The starting design is an antibody Fv set against a SUI1 domain-containing protein from Nosematidae. All the structures and binding effects described here are computed predictions, not measurements.

Target sequence: MENGLSEQEIKLIKIKVQHVRNKKITKIENIPSGDCDRVLDILKKKMACGGSKHADGTIQIQGDKTHTDIVNIIKTLVEGCRVEMNGRVS

Starting design: VH: EVQLVQSGRGLVRPGGSLRLSCAASGFTISDASMSWVRQGPGMGLEWVSTILALVDLTYYVDSVKGRFTISRDNSKDTLFLHMTSLRAEDTAVYYCAKSSLLEEGVYYFDSWGQGTLVTVSS VL: DIVMTQSPSTLSASVGDRVTITCRASQSIIIFLAWYQQKPGKAPKLLMYKASTLHTGVPSRFSGSGSGTEFTLTISSLQTDDFATYYCQKLGIRQLTFGPGTKVEIK

The predicted pose of the binder on its target:
């Protein structure tokens, strides 16, 4: 019963760092498709870095950005989603 | 203690302009999303505009787009609403409000200013 | 755009009564709803957010419930200080829409 599971309806955006060919990237998963372009554009500007998006709601940006305001920036931009980074929801 | 102290009442003719101010204390205004909410005579509350923390984005209710501009001066911890092309239906008490962000990426208003009456009449 | 409605628009009650106010959203808002209290000539005050989380300092006689499209605010035993207008609000980033209000009056 979907109505009785309202908190389980809240999507979880996941941020993680990956190594690709001696470089670090920050991957941001599960961004709603309607928000992807706006989020990518703002992150590239705020972080002064490159990035790309995938149709499945995954955004990746250059470098390890997990020590920035990235969690709070995403929460400011994406309505109704929680953000998890390093196993912690904030 | 969070306080929001607003400018005094304004009287303006249709087509005129007015700038409202809201001085914040007890927090740094740039750390919070700030909003304006208005209430016409005998009417309910209507959200008007929001300026987001961290990013330089603003949002407006459709009826004021192109006429109202929300801004802030972080050095003075002051929020503004610049209103132009004012109409009789803009007559209301205007409240500034401090927003709190939930972990689910939504805001609620945890502190309110005392209100500023704006009257638009010929 | 999400439309918020409230019922009743006006409610007459006596001190000690259990009072229930209903808020409906035109689409699911999950649990993203706040309640505010406003007395004449005063700014609104936050009562609760996330449908049921009481704001600091709000008396325990206030409670909230609901999810999806239907929410309730309950005052278990009405006090003289509780005669006011109550507004629900959809929480969000943009289009933070209020309900039209429910005025609670002395009977």
């Amino acid at each position: 019963m979907e109505n009785g599971l309202s908190e389980q309806e809240i999507k979880l955006i996941k941020i993680k760092v990956q190594h690709v060919r001696n470089k670090k990237i920050t991957k941001i998963e599960n961004i709603p498709s309607g928000d992807c372009d706006r989020v990518l554009d703002i992150l590239k500007k705020k972080m002064a870095c490159g990035g790309s998006k995938h149709a499945d709601g995954t955004i990746q940006i250059q470098g390890d950005k997990t020590h920035t305001d990235i969690v709070n920036i995403i929460k400011t931009l994406v309505e109704g989603c929680r953000v998890e980074m390093n196993g912690r929801v904030s | 203690e969070v306080q929001l102290v607003q400018s005094g009442r304004g009287l303006v003719r249709p087509g005129g302009s007015l700038r409202l101010s809201c001085a914040a204390s007890g927090f740094t205004i740039s750390d919070a999303s700030m909003s304006w909410v208005r209430q016409g005579p005998g009417m309910g509350l209507e959200w008007v505009s929001t300026i987001l923390a961290l990013v330089d984005l603003t949002y407006y209710v459709d009826s004021v787009k192109g006429r109202f501009t929300i801004s802030r001066d972080n050095s003075k911890d002051t929020l503004f609403l610049h209103m132009t092309s004012l109409r009789a239906e803009d007559t209301a008490v205007y409240y500034c409000a401090k927003s709190s962000l939930l972990e689910e990426g939504v805001y609620y208003f945890d502190s309110w200013g005392q209100g500023t009456l704006v009257t638009v009449s010929s | 755009d999400i439309v918020m409605t409230q019922s009743p628009s006006t409610l007459s009650a006596s001190v000690g009564d259990r009072v229930t106010i209903t808020c409906r959203a035109s689409q699911s808002i999950i649990i993203f709803l706040a309640w505010y209290q406003q007395k004449p000539g005063k700014a609104p005050k936050l009562l609760m957010y996330k449908a049921s989380t009481l704001h600091t300092g709000v008396p325990s006689r206030f409670s909230g419930s609901g999810s999806g499209t239907e929410f309730t605010l309950t005052i278990s035993s009405l006090q003289t200080d509780d005669f006011a207008t109550y507004y629900c609000q959809k929480l969000g980033i943009r289009q933070l829409t209020f309900g039209p209000g429910t005025k609670v009056e002395i009977k």

Numbering runs sequentially along each chain. Antibody residues are labelled heavy or light, and residues without a chain label belong to the target.

The Fv sits around the target's V78–G80 loop. In CDR-H3, heavy E104 makes backbone hydrogen bonds with G80 and C81, and both it and heavy E103 form salt bridges with R82. In CDR-L3, light I93 lies along L77, V78 and E79, while light K90 pairs with E79. On one flank, CDR-H2 covers the helical residues I42, I73 and T76. On the other, CDR-L1 rests against S6 and I10.

The first mutant, heavy L57T + heavy E103D, is predicted to weaken binding. Threonine gives up most of the leucine's contact with I42. The aspartate trades a salt bridge with R82 for one with K75. Either the lost packing or the changed pairing could be responsible, and the starting design remains the current lead.

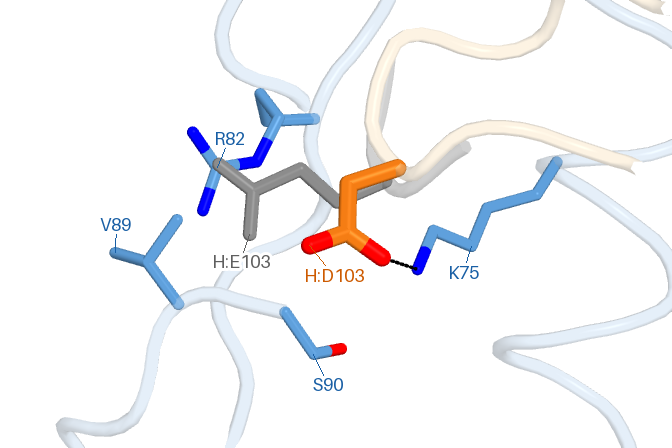
Heavy E103D beside target K75, R82, V89 and S90, with the old side chain in gray, the new one in orange and target residues in blue. Here and below, any dashes link polar atoms that lie close in one sampled model; the discussion ignores those that don't recur across predictions.

With heavy A53F + heavy G105D, predicted affinity falls sharply. The mutant cannot be placed reliably on the target, so its contacts are unknown. The original alanine sits at the edge of T76, and the glycine lies near the loop carrying E79. A bulky ring may not fit at the first site, or an acid may be unwelcome at the second.

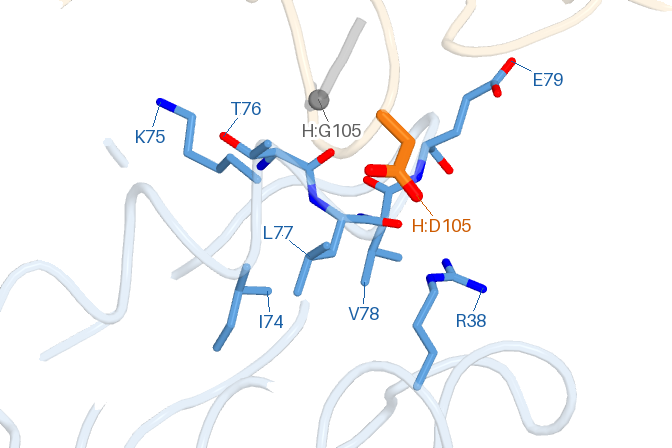
Heavy G105D laid onto the earlier design's pose, near target R38 and I74 through E79.

Light I31V + light F32L is expected to be a much weaker binder. Light position 31 only grazes the target before and after, but the leucine loses the contacts that light F32 makes with I10 and G80. Heavy-chain packing against I73 and R82 also disappears. The missing ring is the likelier cause, though it is not tested alone.

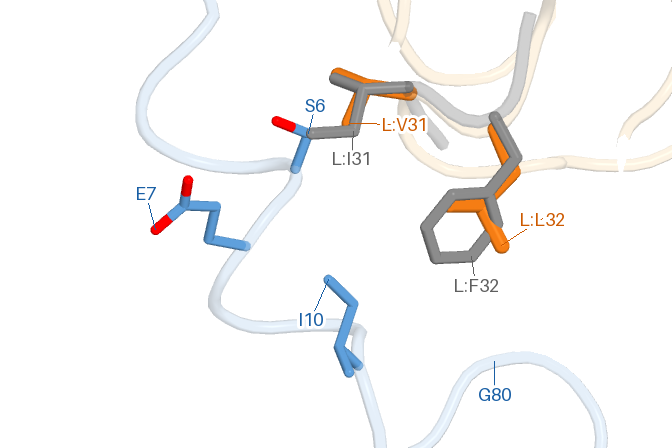
Light I31V + light F32L with target S6, E7, I10 and G80.

Heavy G105S + light I93L leaves predicted affinity about where it was. The serine settles against K75 and C81 and forms backbone hydrogen bonds with G80 and C81. The leucine keeps the isoleucine's contacts and adds T76, while heavy L57 slips off I42. The added contacts bring no clear net benefit, and neither substitution is kept.

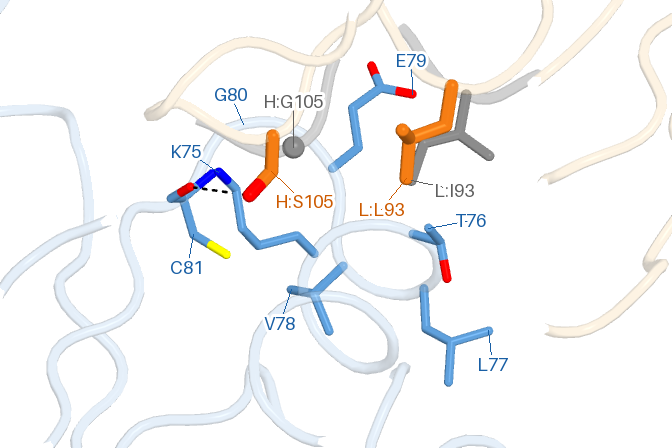
Light I93L + heavy G105S along target K75 through C81.

The pair light I31Q + light K90R is computed to be unfavorable. Arginine preserves the salt bridge with E79, glutamine loses a faint contact with S6 and E7, and heavy E104 comes away from I10. These modest changes do not clearly explain the result, but conserving a charge pair is evidently no guarantee.

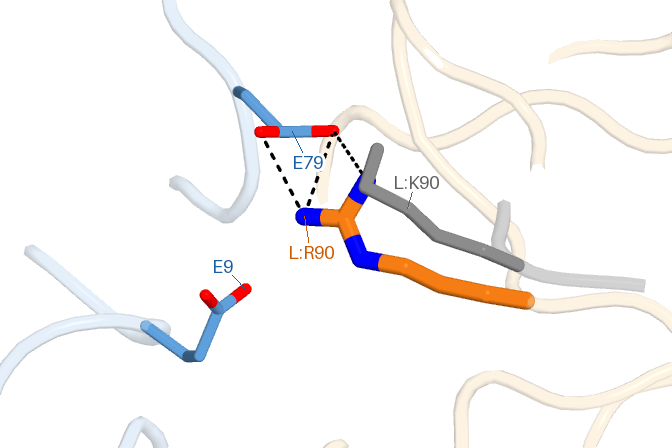
Light K90R with target E9 and E79.

Heavy S99L + heavy G105A is predicted to strengthen binding, and it becomes the current lead. Where glycine only brushed the target, alanine packs against K75 and C81 and makes backbone hydrogen bonds with G80 and C81. Heavy L102 gains a backbone hydrogen bond to K75, although some packing on I42, R82 and I10 is lost. A methyl group plausibly fills a small gap and steadies the loop. Heavy position 99 has no stable target contact in either form, but it could help indirectly.

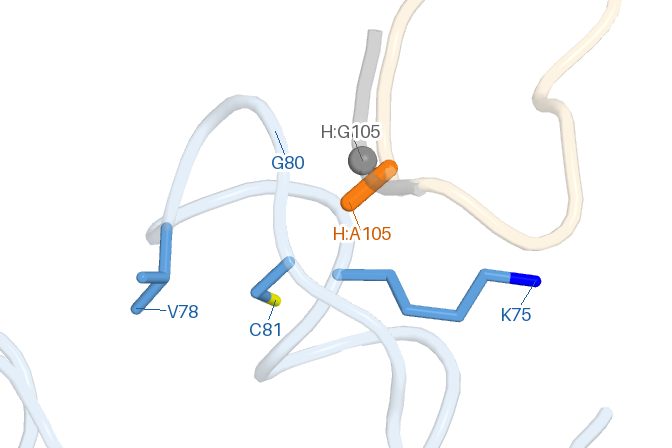
Heavy G105A with target K75, V78, G80 and C81.

On this new background, light F32Y + light R94S is computed to be strongly unfavorable, and no dependable binding pose emerges. Tyrosine adds a hydroxyl to a ring that sat against I10 and G80, where there may be little room for a polar group. Serine removes a positive charge near R38, which might sound helpful, but it also removes the arginine's reach. The two effects cannot be separated.

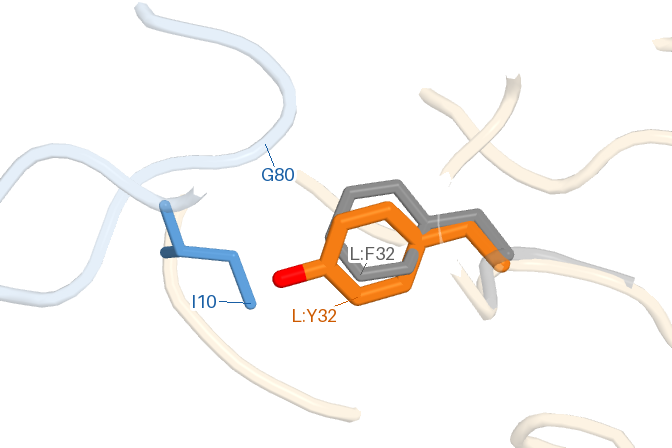
Light F32Y laid onto the earlier design's pose, beside target I10 and G80.

Predicted affinity falls with heavy L57M + heavy Y107W. Methionine reaches R38 and I42 more fully than leucine does in the current lead. Tryptophan leans on T76 but loses the tyrosine's hydrogen bond to it, and heavy L54 leaves D69. The extra packing may not repay the cost of fitting a flexible chain and a larger ring.

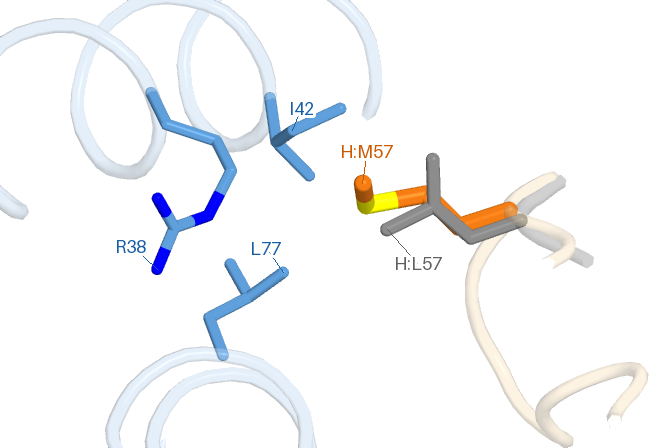
Heavy L57M with target R38, I42 and L77.

Heavy L102T + light I31F is expected to be a stronger binder and takes over as the current lead. Phenylalanine packs against I10, where isoleucine had no lasting contact. Threonine loses the leucine's backbone hydrogen bond to K75. CDR-H2 also readjusts: heavy V55 gains I73 and heavy L57 gains R38 and I42, while heavy L52 eases off T76. Covering the hydrophobic I10 with a ring is an appealing explanation, but both substitutions may contribute.

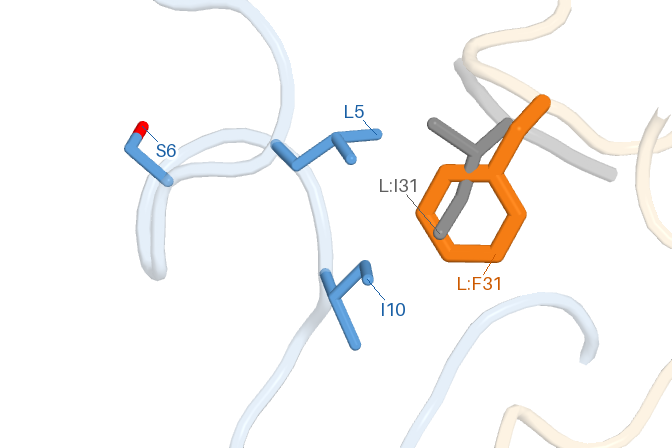
Light I31F with target L5, S6 and I10.

Heavy V55N + light R94S is predicted to weaken binding greatly, leaving no trustworthy model of the complex. Asparagine puts a polar amide where valine touched the hydrophobic I42 and I73. In the current lead, light R94 forms a salt bridge with D35 and a hydrogen bond to the L77 backbone, despite its closeness to R38. This mutant and the earlier one carrying light R94S both lose their pose, which suggests, without proving, that the arginine matters.

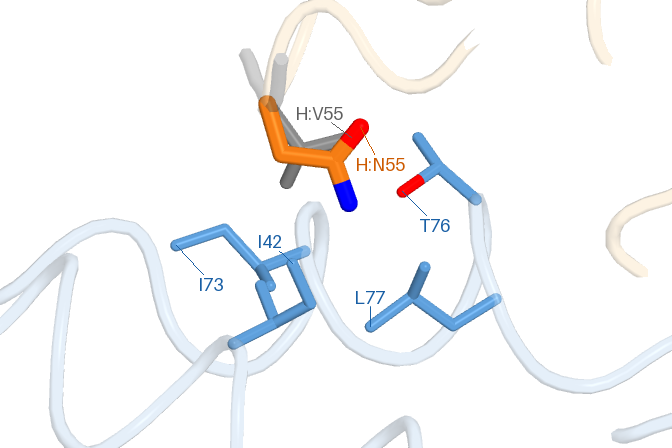
Heavy V55N laid onto the earlier design's pose, among target I42, I73, T76 and L77.

For heavy L57P + heavy Y59S, predicted affinity falls. Proline retains little of the leucine's packing against R38 and I42, and serine loses the tyrosine's glancing contact with R38. Proline may also strain the local backbone. As with the earlier threonine, a shorter residue at heavy position 57 seems to leave the target helix less well covered.

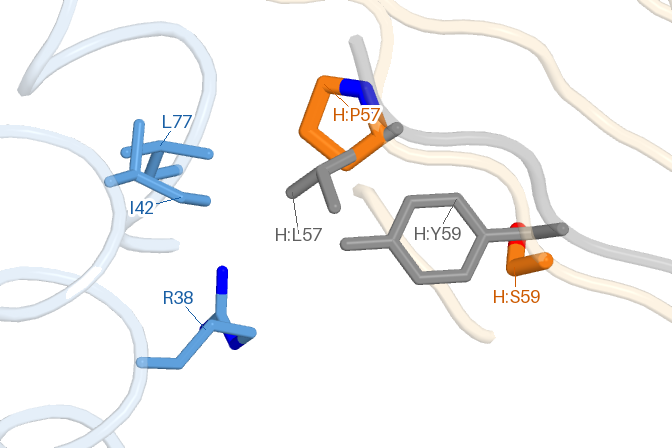
Heavy L57P + heavy Y59S with target R38, I42 and L77.

The single substitution heavy Y107N is computed to be roughly neutral and is not carried forward. In the current lead the tyrosine only skims T76, so little is lost when asparagine makes no lasting contact. Meanwhile, heavy L52 regains T76 and light F32 regains I10. The aromatic ring appears dispensable in this background.

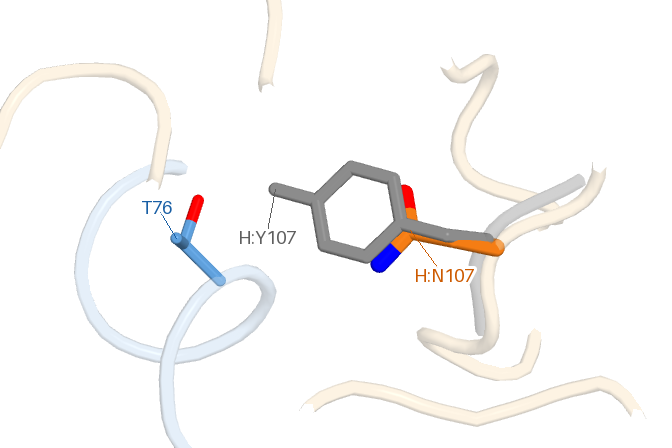
Heavy Y107N near target T76.

Light I93P is expected to be a weaker binder. Isoleucine lies across T76 through E79 and makes a backbone hydrogen bond to E79, whereas proline keeps only the packing on E79. Proline has no backbone NH to donate, which probably explains the missing bond. The disturbance also reaches CDR-H3, where heavy A105 loses its hydrogen bond with G80.

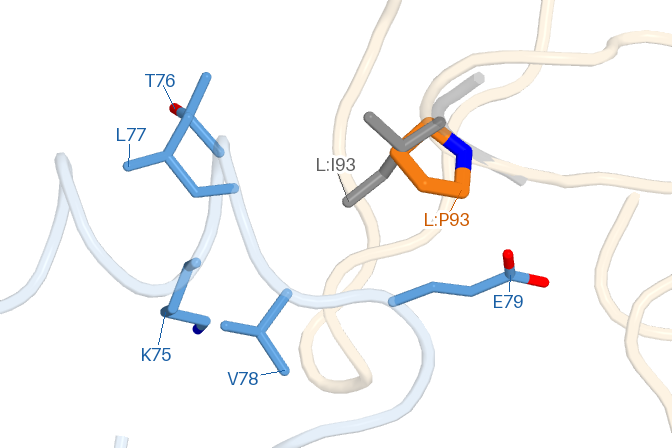
Light I93P along target K75 through E79.

Predicted affinity falls steeply with heavy A105N + light I30Y. Asparagine still touches K75 and C81, but it replaces the backbone pairing with G80 by hydrogen bonds to the V78 and C81 backbone. Heavy E103 loses its backbone hydrogen bond to K75, and tyrosine gives up the isoleucine's packing on L5 and E9. Either site may be too tight for the larger residue.

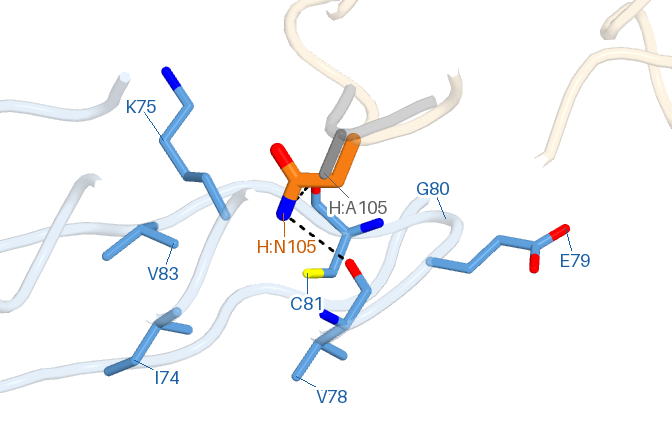
Heavy A105N with target I74, K75, V78 through C81, and V83.

Heavy L52F makes essentially no difference to predicted binding, so the current lead stands. Phenylalanine makes fuller contact with T76 than leucine does. However, heavy L57 lifts off R38 and I42, and light R94 loses its salt bridge with D35. The local gain appears to be cancelled by losses elsewhere.

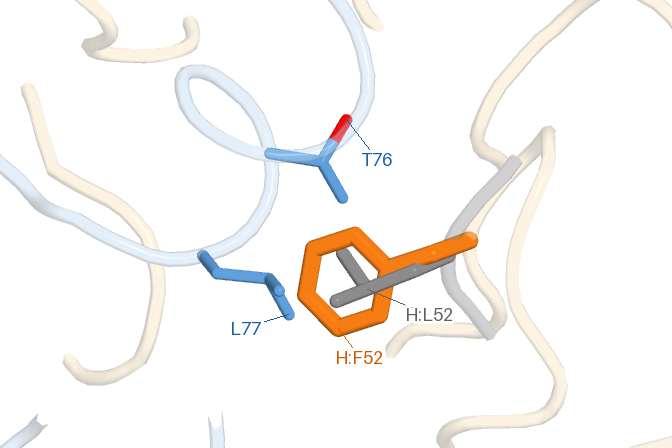
Heavy L52F with target T76 and L77.

Light G92L is computed to be unfavorable. Leucine presses against E79, which glycine scarcely contacted, but E79 loses both its salt bridge with light K90 and its packing with heavy V106. The new side chain seems to displace better partners, and added contacts with S6, I10 and R82 do not make up for it.

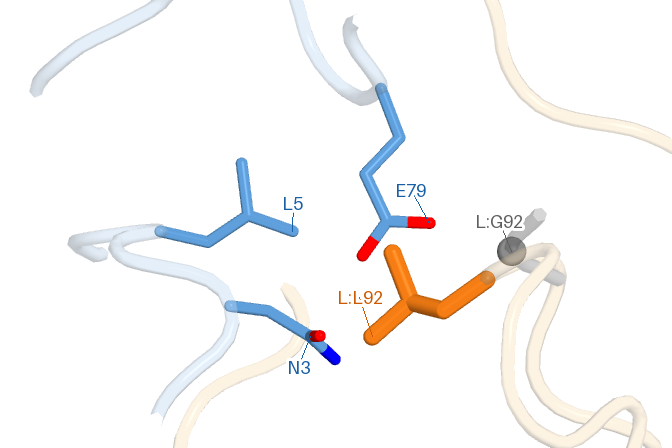
Light G92L with target N3, L5 and E79.

With heavy A53E, predicted affinity rises, and this mutant becomes the current lead. The longer side chain packs against T76, which alanine hardly reached, and no other contacts change. Because the substitution comes alone, the gain can be assigned to it. No salt bridge appears, so the benefit may come from reach rather than charge pairing.

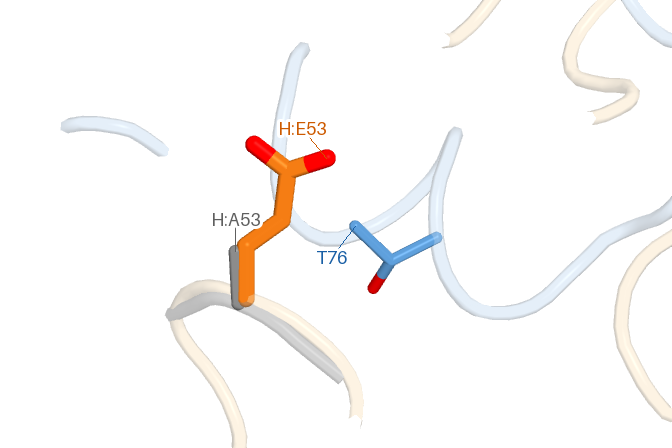
Heavy A53E beside target T76.

Heavy A105G + light F31I is predicted to weaken binding substantially. Both positions return to their starting residues. Glycine loses the close fit against K75 and C81 and the backbone bond with G80, isoleucine fails to hold I10, and light I93 comes off T76. Since heavy L99 and heavy T102 are still present, this supports the value of the alanine and phenylalanine as a pair, without showing how they share it.

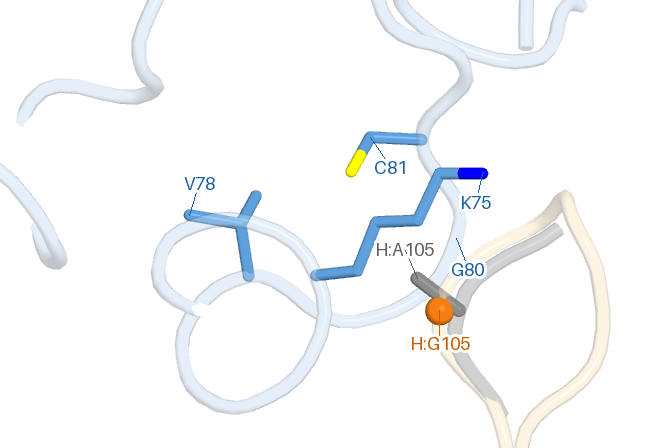
Heavy A105G with target K75, V78, G80 and C81.

The best design overall carries heavy A53E + heavy S99L + heavy L102T + heavy G105A + light I31F. It is expected to be a much stronger binder than the starting design, and its interface is modelled with confidence.

Final design: VH: EVQLVQSGRGLVRPGGSLRLSCAASGFTISDASMSWVRQGPGMGLEWVSTILELVDLTYYVDSVKGRFTISRDNSKDTLFLHMTSLRAEDTAVYYCAKLSLTEEAVYYFDSWGQGTLVTVSS VL: DIVMTQSPSTLSASVGDRVTITCRASQSIIFFLAWYQQKPGKAPKLLMYKASTLHTGVPSRFSGSGSGTEFTLTISSLQTDDFATYYCQKLGIRQLTFGPGTKVEIK

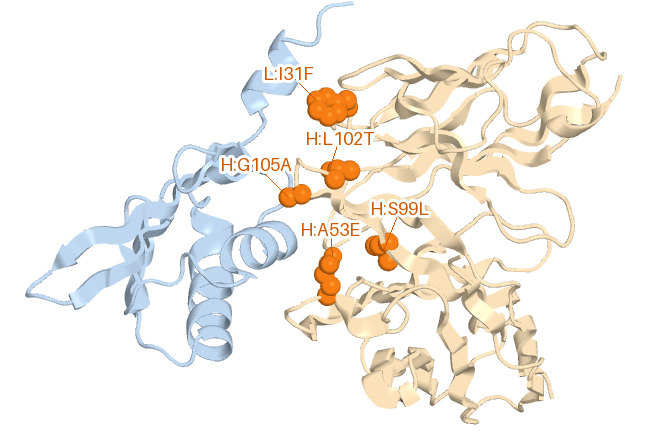
The whole final complex, with the target in pale blue, the binder in pale orange and side chains that differ from the start as orange spheres.

Against this target, the predictions favor a close fit to the stretch from K75 to R82. Heavy E104 and heavy A105 pair with its backbone, while heavy E103 supplies an acid for R82. Heavy position 105 seems to want a small side chain. Alanine features in the best designs and serine makes similar contacts in a neutral mutant, whereas aspartate and asparagine appear only in double mutants with much weaker predicted binding. Around E79, the models prefer the positive charge of light K90, the open space left by light G92, and an aliphatic residue with a free backbone NH at light position 93.

On the flanks, the predictions mostly favor hydrophobic cover: phenylalanines at light positions 31 and 32 over I10 and G80, light I30 against E9, and heavy L54, heavy V55 and heavy L57 across the helices bearing I42 and I73. Glutamate at heavy position 53 adds useful reach toward T76, and light R94 looks worth keeping for its links to D35 and L77. Heavy positions 52 and 107 each tolerate at least one quite different residue.

The changes to avoid, on these predictions, are proline at packing positions, bulk that crowds E79, and shorter or polar replacements on the hydrophobic flanks, though the evidence for that last group comes from paired substitutions. A new contact is most promising when the existing ones survive it.